# A nanobody against adenosylcobinamide kinase

A histidine in a surface loop of adenosylcobinamide kinase from Desulfomicrobiaceae meets the framework of the nanobody studied here. Nearby, the binder's CDR2 lies along a target strand and helix, while CDR3 reaches a proline and another histidine. All structures and effects below are predictions from a structural model, and none has been verified by experiment.

Target sequence: MVELILGGAASGKSRFAVERLLSFPHPVFLATGKAHDLGFREQIEAHRRERPEHLPVVECGVHLAAALRSLQGTSVLVESLDFWAFAALDAGVWSAESAALMDVVENWRQGRLLMVSQEMGLSPLVMDAGARRLARALGGLHQKLAAVCQHVYLVVAGLPQTLK

Starting binder: QVQLVESGGRLVQTGGSLRLSCAASGDTSGIDAMGWFRQAPGKEREFVAAIKREYGFTYYADSVAGRFTISRDNAKNTVALQMNSLKPEDTAIYYCAAGKLILRLDQADYWGQGTQVTVSS

In silico complex, binder last:
């Protein structure tokens, strides 16, 4: 079961995604960057008191697809596609890594895969060329993912809306 | 058969540092991950850290991220756990583990004998 969770900056999308992750067996947090902000730590810590096992945290850099292949059969939360896309574009490996991600998602057979991403297409002023390139790359990827995901959510003001 | 031997456990003061080592011997061809679990008095054994052969992916329990660093010496089939900023709650027997994926107890195929780490206040 594969899910896409979209939202703007400070939308509450990450909180919603972590709450969903922790409802499934064998949760793993896959960070595409450094996901060590205070809010996530407090939320994870609160759930740890209810569940004595520690939540594994993985940092994958640009190798998101390879990290996901090693985690089949677990419940994985990817936080976040937008940071990963930025890193992959900067490293010049976007085409290869995005194609590899689509292959993993289309063949995800066991466990849950939750992917958090920033919805950038509703921002009215994208002045930087790098930010425009990222927004186009993410927008294209989001459309491909939404076509194959079983569930797509948009989180606005802390409220999840079901798109699919 | 794979044998795992831990070393480096000892008594240290709060805020101190300690380096654990684990050497793997035998037929290691089926091992994709090596790492550490720990068991504190009166608690269940819990995941600490793991490192994969492929890409060197590192996995950490949220409670140790930023304080502990796992590393691998492929030439010697050893993994090391550098533990910094130690706290009394890090007191436990630390077990080396190996397998294809070792994020949970039931995924580890091989276990070491354990090494005691004690952090005094």
């Amino acid at each position: 079961m594969v899910e896409l969770i979209l939202g703007g900056a400070a939308s509450g999308k990450s909180r919603f995604a972590v709450e969903r992750l922790l409802s499934f067996p064998h949760p793993v947090f896959l960070a595409t960057g450094k996901a060590h902000d205070l809010g996530f730590r407090e939320q994870i810590e609160a759930h740890r008191r209810e569940r004595p096992e520690h939540l594994p945290v993985v940092e994958c850099g640009v190798h998101l697809a390879a990290a996901l292949r090693s985690l089949q059969g677990t419940s994985v939360l990817v936080e976040s596609l937008d940071f990963w896309a930025f890193a992959a574009l900067d490293a010049g490996v976007w085409s290869a890594e995005s194609a590899a991600l689509m292959d993993v998602v289309e063949n995800w057979r066991q466990g849950r895969l939750l992917m958090v991403s920033q919805e950038m297409g509703l921002s009215p002023l994208v002045m930087d060329a790098g930010a425009r390139r990222l927004a186009r790359a993410l927008g294209g990827l989001h459309q491909k993912l939404a076509a194959v995901c079983q569930h797509v959510y948009l989180v606005v003001a802390g409220l999840p809306q079901t798109l699919k | 058969q794979v044998q795992l031997v831990e070393s480096g456990g000892r008594l240290v003061q709060t805020g101190g540092s300690l380096r654990l080592s684990c050497a793997a011997s035998g037929d290691t061809s089926g091992i994709d991950a090596m790492g550490w679990f720990r068991q504190a008095p009166g608690k269940e054994r819990e995941f600490v850290a793991a490192i994969k052969r492929e890409y060197g992916f590192t996995y950490y329990a949220d409670s140790v991220a930023g304080r502990f660093t796992i590393s691998r010496d492929n030439a010697k089939n050893t993994v090391a756990l550098q533990m910094n900023s130690l706290k009394p709650e890090d007191t436990a027997i630390y077990y080396c583990a190996a397998g294809k994926l070792i994020l949970r107890l039931d995924q580890a195929d091989y276990w070491g004998q354990g090494t005691q780490v004690t952090v005094s206040s």

Residues are numbered sequentially along each chain, not by an antibody scheme. Each mutant is made from the running best, initially the starting binder, and compared with it.

## CDR3 near the target's Pro56 and Leu71

The binder's Leu103 rests against the target's Pro56. Is L103V worth making?

Prediction: Probably not; binding is expected to fall sharply. The model cannot place this mutant reliably. Valine is still hydrophobic, but may be too short to reach the proline.

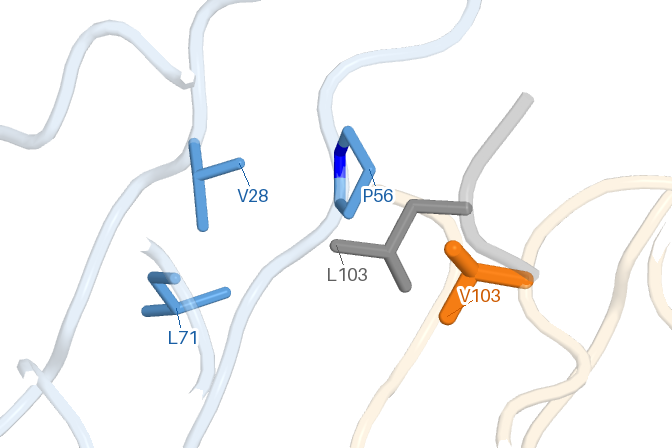
L103V beside the target's Val28, Pro56 and Leu71, with the old side chain gray, the new one orange and target residues blue. Dashes in these pictures mark polar contacts in a single prediction; the text follows the consensus of the predictions, so the two can differ.

The binder's Leu101 only grazes the target's Ser70 and Leu71. Does L101H do anything to binding?

Prediction: Yes, it greatly weakens computed binding, and leaves the pose uncertain. A polar ring may be a poor neighbor for the target's leucine.

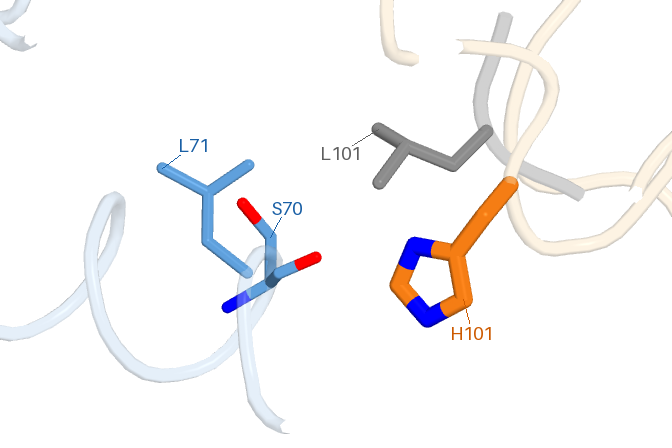
L101H with the target's Ser70 and Leu71.

## CDR2 at the target's His63 and nearby helix

The binder's Tyr55 lies against the target's His63 and Ala66. With Y55K as the only change, how would affinity compare?

Prediction: Modelled affinity is far lower, and no dependable pose emerges. A flexible, charged chain probably cannot replace the ring's flat packing surface.

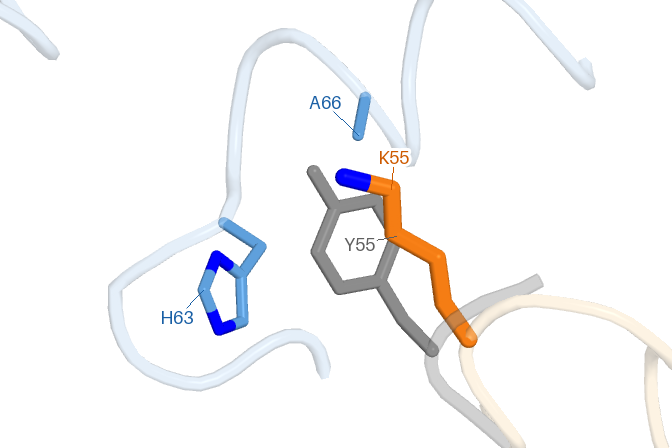
Y55K laid onto the earlier design's pose, with the target's His63 and Ala66.

Y55I replaces the same tyrosine, over the target's His63 and Ala66, with a branched hydrocarbon. Is this mutant worse at binding than the running best?

Prediction: Yes, it is computed to be much worse, with its placement in doubt. Hydrophobicity alone seems insufficient here, which points to the ring's shape or reach.

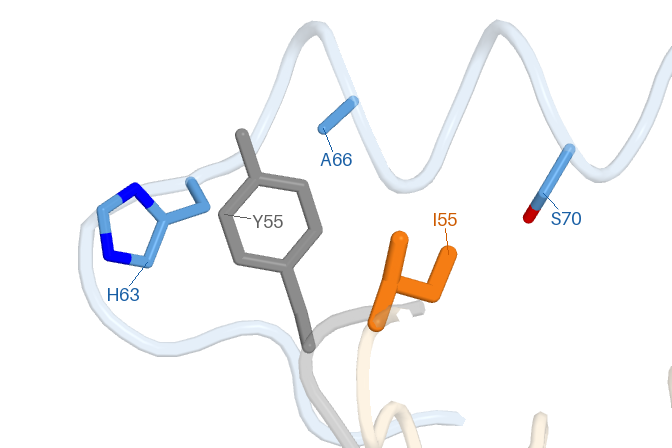
Y55I with the target's His63, Ala66 and Ser70.

The binder's Lys52 just brushes the target's Ser70. If K52Y were built, would it beat the running best?

Prediction: Probably not; it is expected to fall far short. No trustworthy complex is found, and so faint an original contact does little to explain the loss.

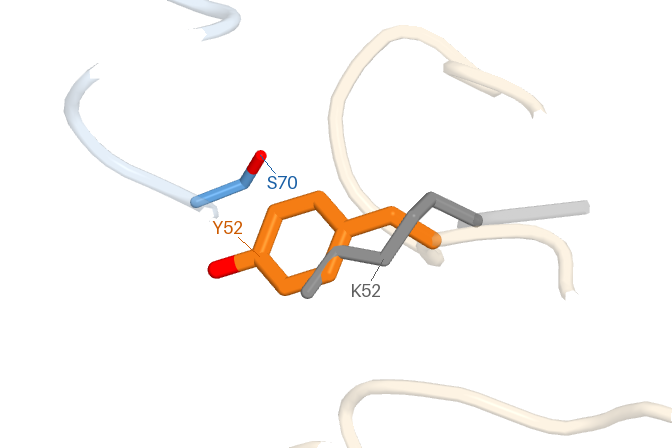
K52Y with the target's Ser70.

The binder's Phe57 nestles among the target's Cys60, His63, Ala66 and Ala67. Is F57Y neutral for binding?

Prediction: No, it is modelled as highly detrimental, with no settled pose. The added hydroxyl may lack room, or a polar partner, in this largely nonpolar niche.

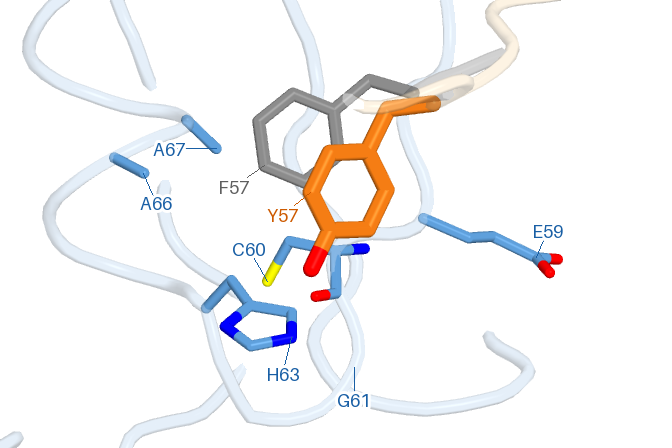
F57Y laid onto the earlier design's pose, with the target's Glu59, Cys60, Gly61, His63, Ala66 and Ala67.

F57M offers that niche, from the target's Cys60 to Ala67, a flexible chain in place of phenylalanine. Is it worth making?

Prediction: Probably not; binding is predicted to fall, though less than with tyrosine. The pose is again unreliable. Methionine may fit the space without filling it as a ring does.

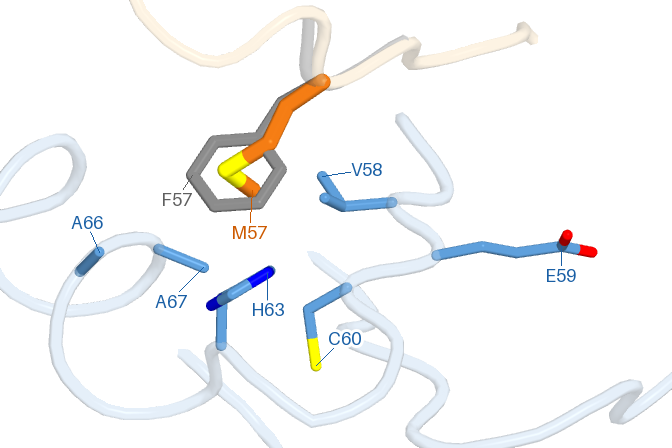
F57M laid onto the earlier design's pose, with the target's Val58, Glu59, Cys60, His63, Ala66 and Ala67.

## CDR2 along the target's strand and helix

The binder's Thr58 lightly skirts the target's strand at Val57, Val58 and Glu59. Does T58K affect binding at all?

Prediction: Yes, it strengthens modelled binding, and this mutant becomes the running best. Lysine touches the same residues just as lightly, while the binder's Asp62 gains a hydrogen bond to the backbone of the target's Leu55. Long-range attraction to the target's Glu59 might help, but no salt bridge appears and the cause is unclear.

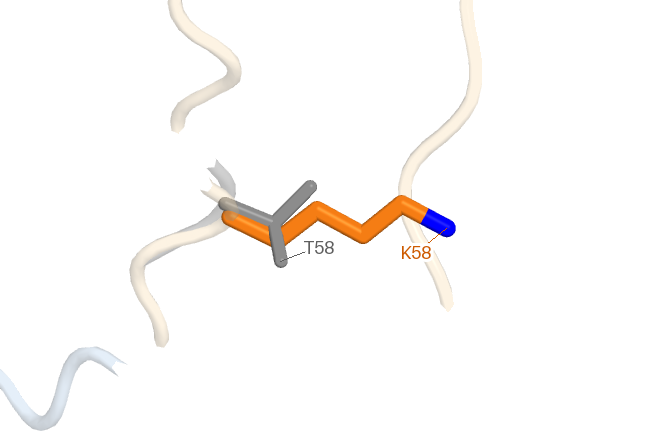
T58K, with no target residue close enough to be drawn.

With Lys58 in place, the binder's Phe57 still contacts the target's Cys60, His63, Ala66 and Ala67. How would affinity compare if F57Y were the only further change?

Prediction: Computed affinity is much lower, and the pose is uncertain. The neighboring lysine does not appear to make the hydroxyl any easier to accommodate.

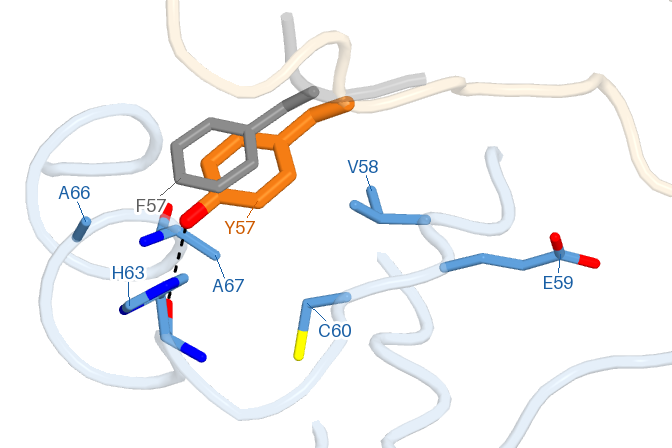
F57Y with the target's Val58, Glu59, Cys60, His63, Ala66 and Ala67.

The binder's Tyr59 leans on the target's Val58 and hydrogen-bonds to its Ser70. Is the Y59F mutant worse at binding than the running best?

Prediction: No, it is predicted to be better, and becomes the running best. Phenylalanine gives up that hydrogen bond but contacts both Val58 and Leu71 of the target. The binder's Ser63 also loses its hydrogen bond to the target's His54. The tyrosine hydroxyl may have cost more in crowding or burial than its bond repaid.

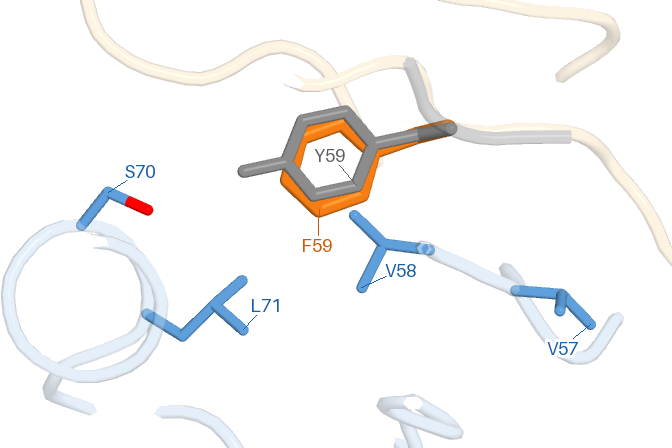
Y59F with the target's Val57, Val58, Ser70 and Leu71.

The binder's Phe59 now sits against the target's Val58 and Leu71. Would F59H beat the running best?

Prediction: Probably not; it is expected to fall well short, and cannot be positioned with confidence. Histidine may press a polar ring against these nonpolar side chains.

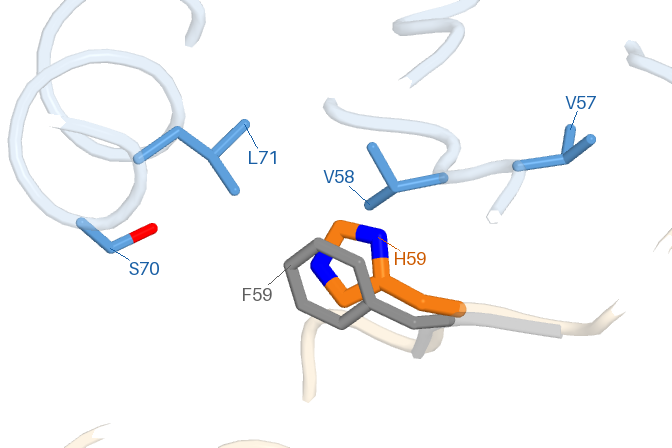
F59H laid onto the earlier design's pose, with the target's Val57, Val58, Ser70 and Leu71.

The binder's Tyr55 still covers the target's His63 and Ala66. Is Y55R a neutral change?

Prediction: No, it is detrimental to computed binding. Arginine keeps the contact with the target's Ala66 but loses His63, and a new backbone hydrogen bond between the binder's Asp62 and the target's Arg41 does not compensate. Its flat tip may partly mimic a ring, which would fit a milder loss than lysine or isoleucine gave earlier.

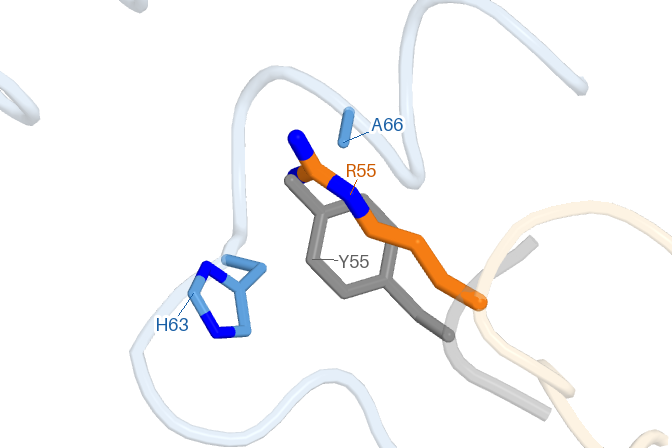
Y55R with the target's His63 and Ala66.

F59S swaps the binder's ring against the target's Val58 and Leu71 for a small polar side chain. Is it worth making?

Prediction: Probably, yes. A large gain in binding is predicted, and this mutant becomes the running best. Serine retains only the contact with the target's Val58, but the binder gains elsewhere. Its Lys58 forms a backbone-to-backbone hydrogen bond with the target's Glu59, its Ala65 meets the target's Ala35, and its Leu103 reaches the target's Val28. Removing the ring likely lets the surfaces settle closer. Histidine, polar but still bulky, would offer no such relief.

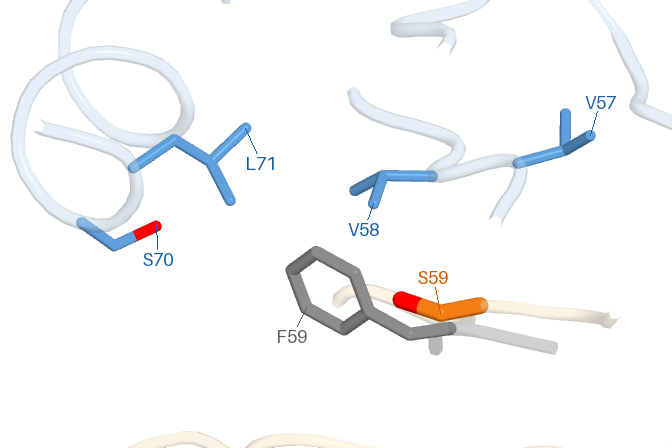
F59S with the target's Val57, Val58, Ser70 and Leu71.

## CDR3 and CDR2 on either side of the target's strand

In the running best, carrying Lys58 and Ser59, the binder's Leu101 sits against the target's Leu71. Does L101H do anything to binding here?

Prediction: Yes, it severely weakens modelled binding, leaving no convincing pose. As before, histidine seems a poor substitute beside the target's leucine.

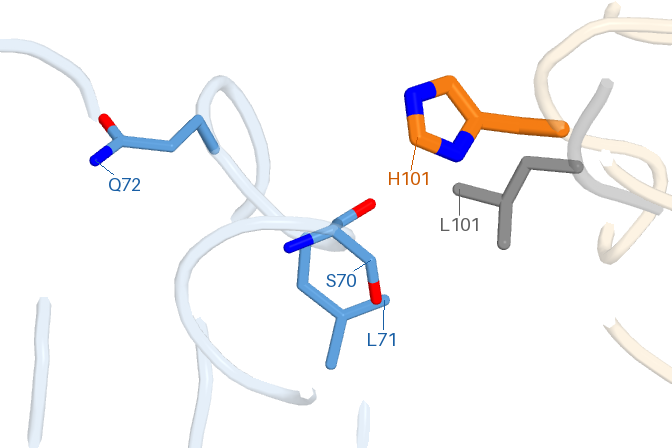
L101H with the target's Ser70, Leu71 and Gln72.

The binder's Phe57 remains among the target's Cys60, His63, Ala66 and Ala67. How would a mutant differing only by F57V compare in affinity?

Prediction: Its expected affinity is lower. Valine loses those contacts and merely grazes the target's Val58 and Glu59, although the binder's Tyr60 gains contact with that glutamate. Valine is probably too short to fill the niche.

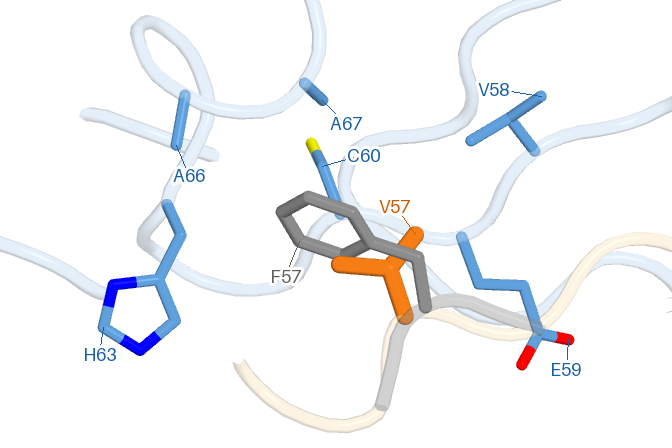
F57V with the target's Val58, Glu59, Cys60, His63, Ala66 and Ala67.

The binder's Leu103 spans the target's Val28 and Pro56. Is L103E worse at binding than the running best?

Prediction: Yes, it is computed to be far worse, and its placement is doubtful. Burying a carboxylate on this nonpolar patch would be costly. Together with the valine result, this suggests that both reach and hydrophobicity matter.

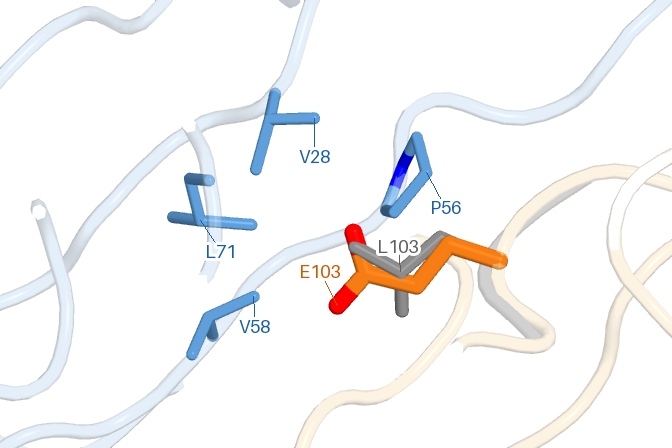
L103E laid onto the earlier design's pose, with the target's Val28, Pro56, Val58 and Leu71.

F57W puts a larger ring where the binder's phenylalanine meets the target's Cys60, His63, Ala66 and Ala67. Would it beat the running best?

Prediction: Probably not; it is expected to fall far short. The pose shifts, with tryptophan contacting the target's Val58, Cys60 and Ala67 and hydrogen-bonding to its Ser70. The binder's Ser59 and Arg104 gain hydrogen bonds to the target's backbone at Val57 and Pro27, respectively, and Arg104 also meets the target's Pro56.

However, the binder's Phe47 leaves that proline, its Ala61 leaves the target's His54, and its Tyr60 loses backbone pairing with the target's Val57. The oversized ring apparently levers the framework out of place.

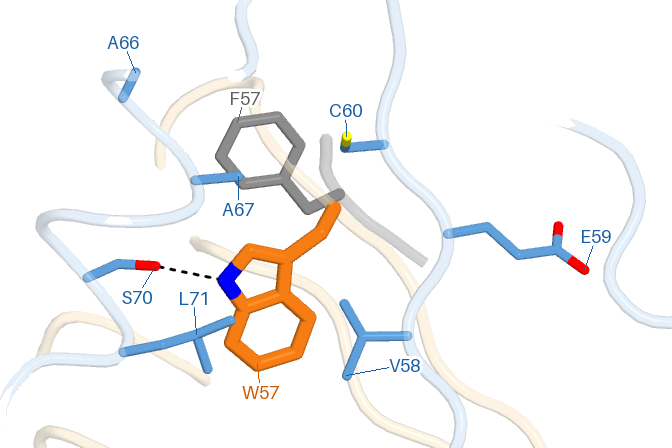
F57W with the target's Val58, Glu59, Cys60, Ala66, Ala67, Ser70 and Leu71.

## The whole interface

The best design overall carries T58K and Y59S, the latter reached by way of phenylalanine. It is predicted to bind far better than the starting binder, with a confidently modelled interface.

Final binder: QVQLVESGGRLVQTGGSLRLSCAASGDTSGIDAMGWFRQAPGKEREFVAAIKREYGFKSYADSVAGRFTISRDNAKNTVALQMNSLKPEDTAIYYCAAGKLILRLDQADYWGQGTQVTVSS

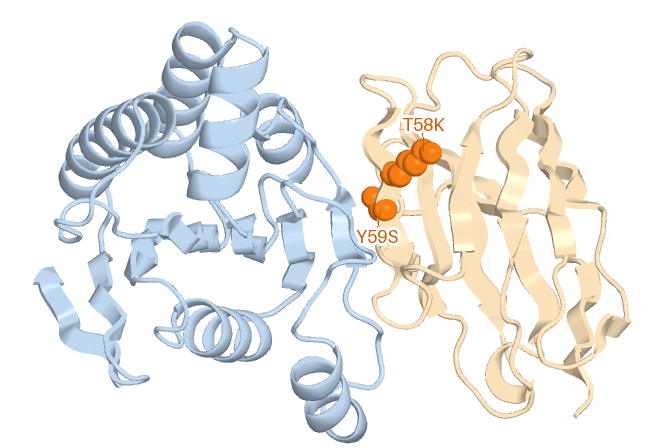
The final complex, with the target pale blue, the binder pale orange and side chains that differ from the start shown as orange spheres.

## What this target wants from a binder

The predictions favor a close fit along the target's strand, with the backbones of the binder's Lys58 and Tyr60 paired to the target's Glu59 and Val57. They prefer lysine to threonine at binder position 58, and a small serine at 59 to any ring tried there.

Around the strand, they favor the binder's Phe57 in the niche by the target's Cys60 and Ala67, and its Tyr55 over the target's His63 and Ala66. In CDR3, leucines suit position 101, against the target's Leu71, and position 103, against its Val28 and Pro56.

Other modelled contacts were never tested by mutation. The binder's Glu46, Ala61 and Ser63 surround the target's His54, its Phe47 meets the target's Pro56, and its Arg104 hydrogen-bonds to the target's His26. Its Asp62 forms a salt bridge with the target's Arg48, despite lying near the like-charged Glu45.

The predictions argue against enlarging the binder's Phe57, removing the ring at 55 or 57, shortening Leu103, replacing Lys52 with tyrosine, or putting polar rings or charges against the target's nonpolar patches.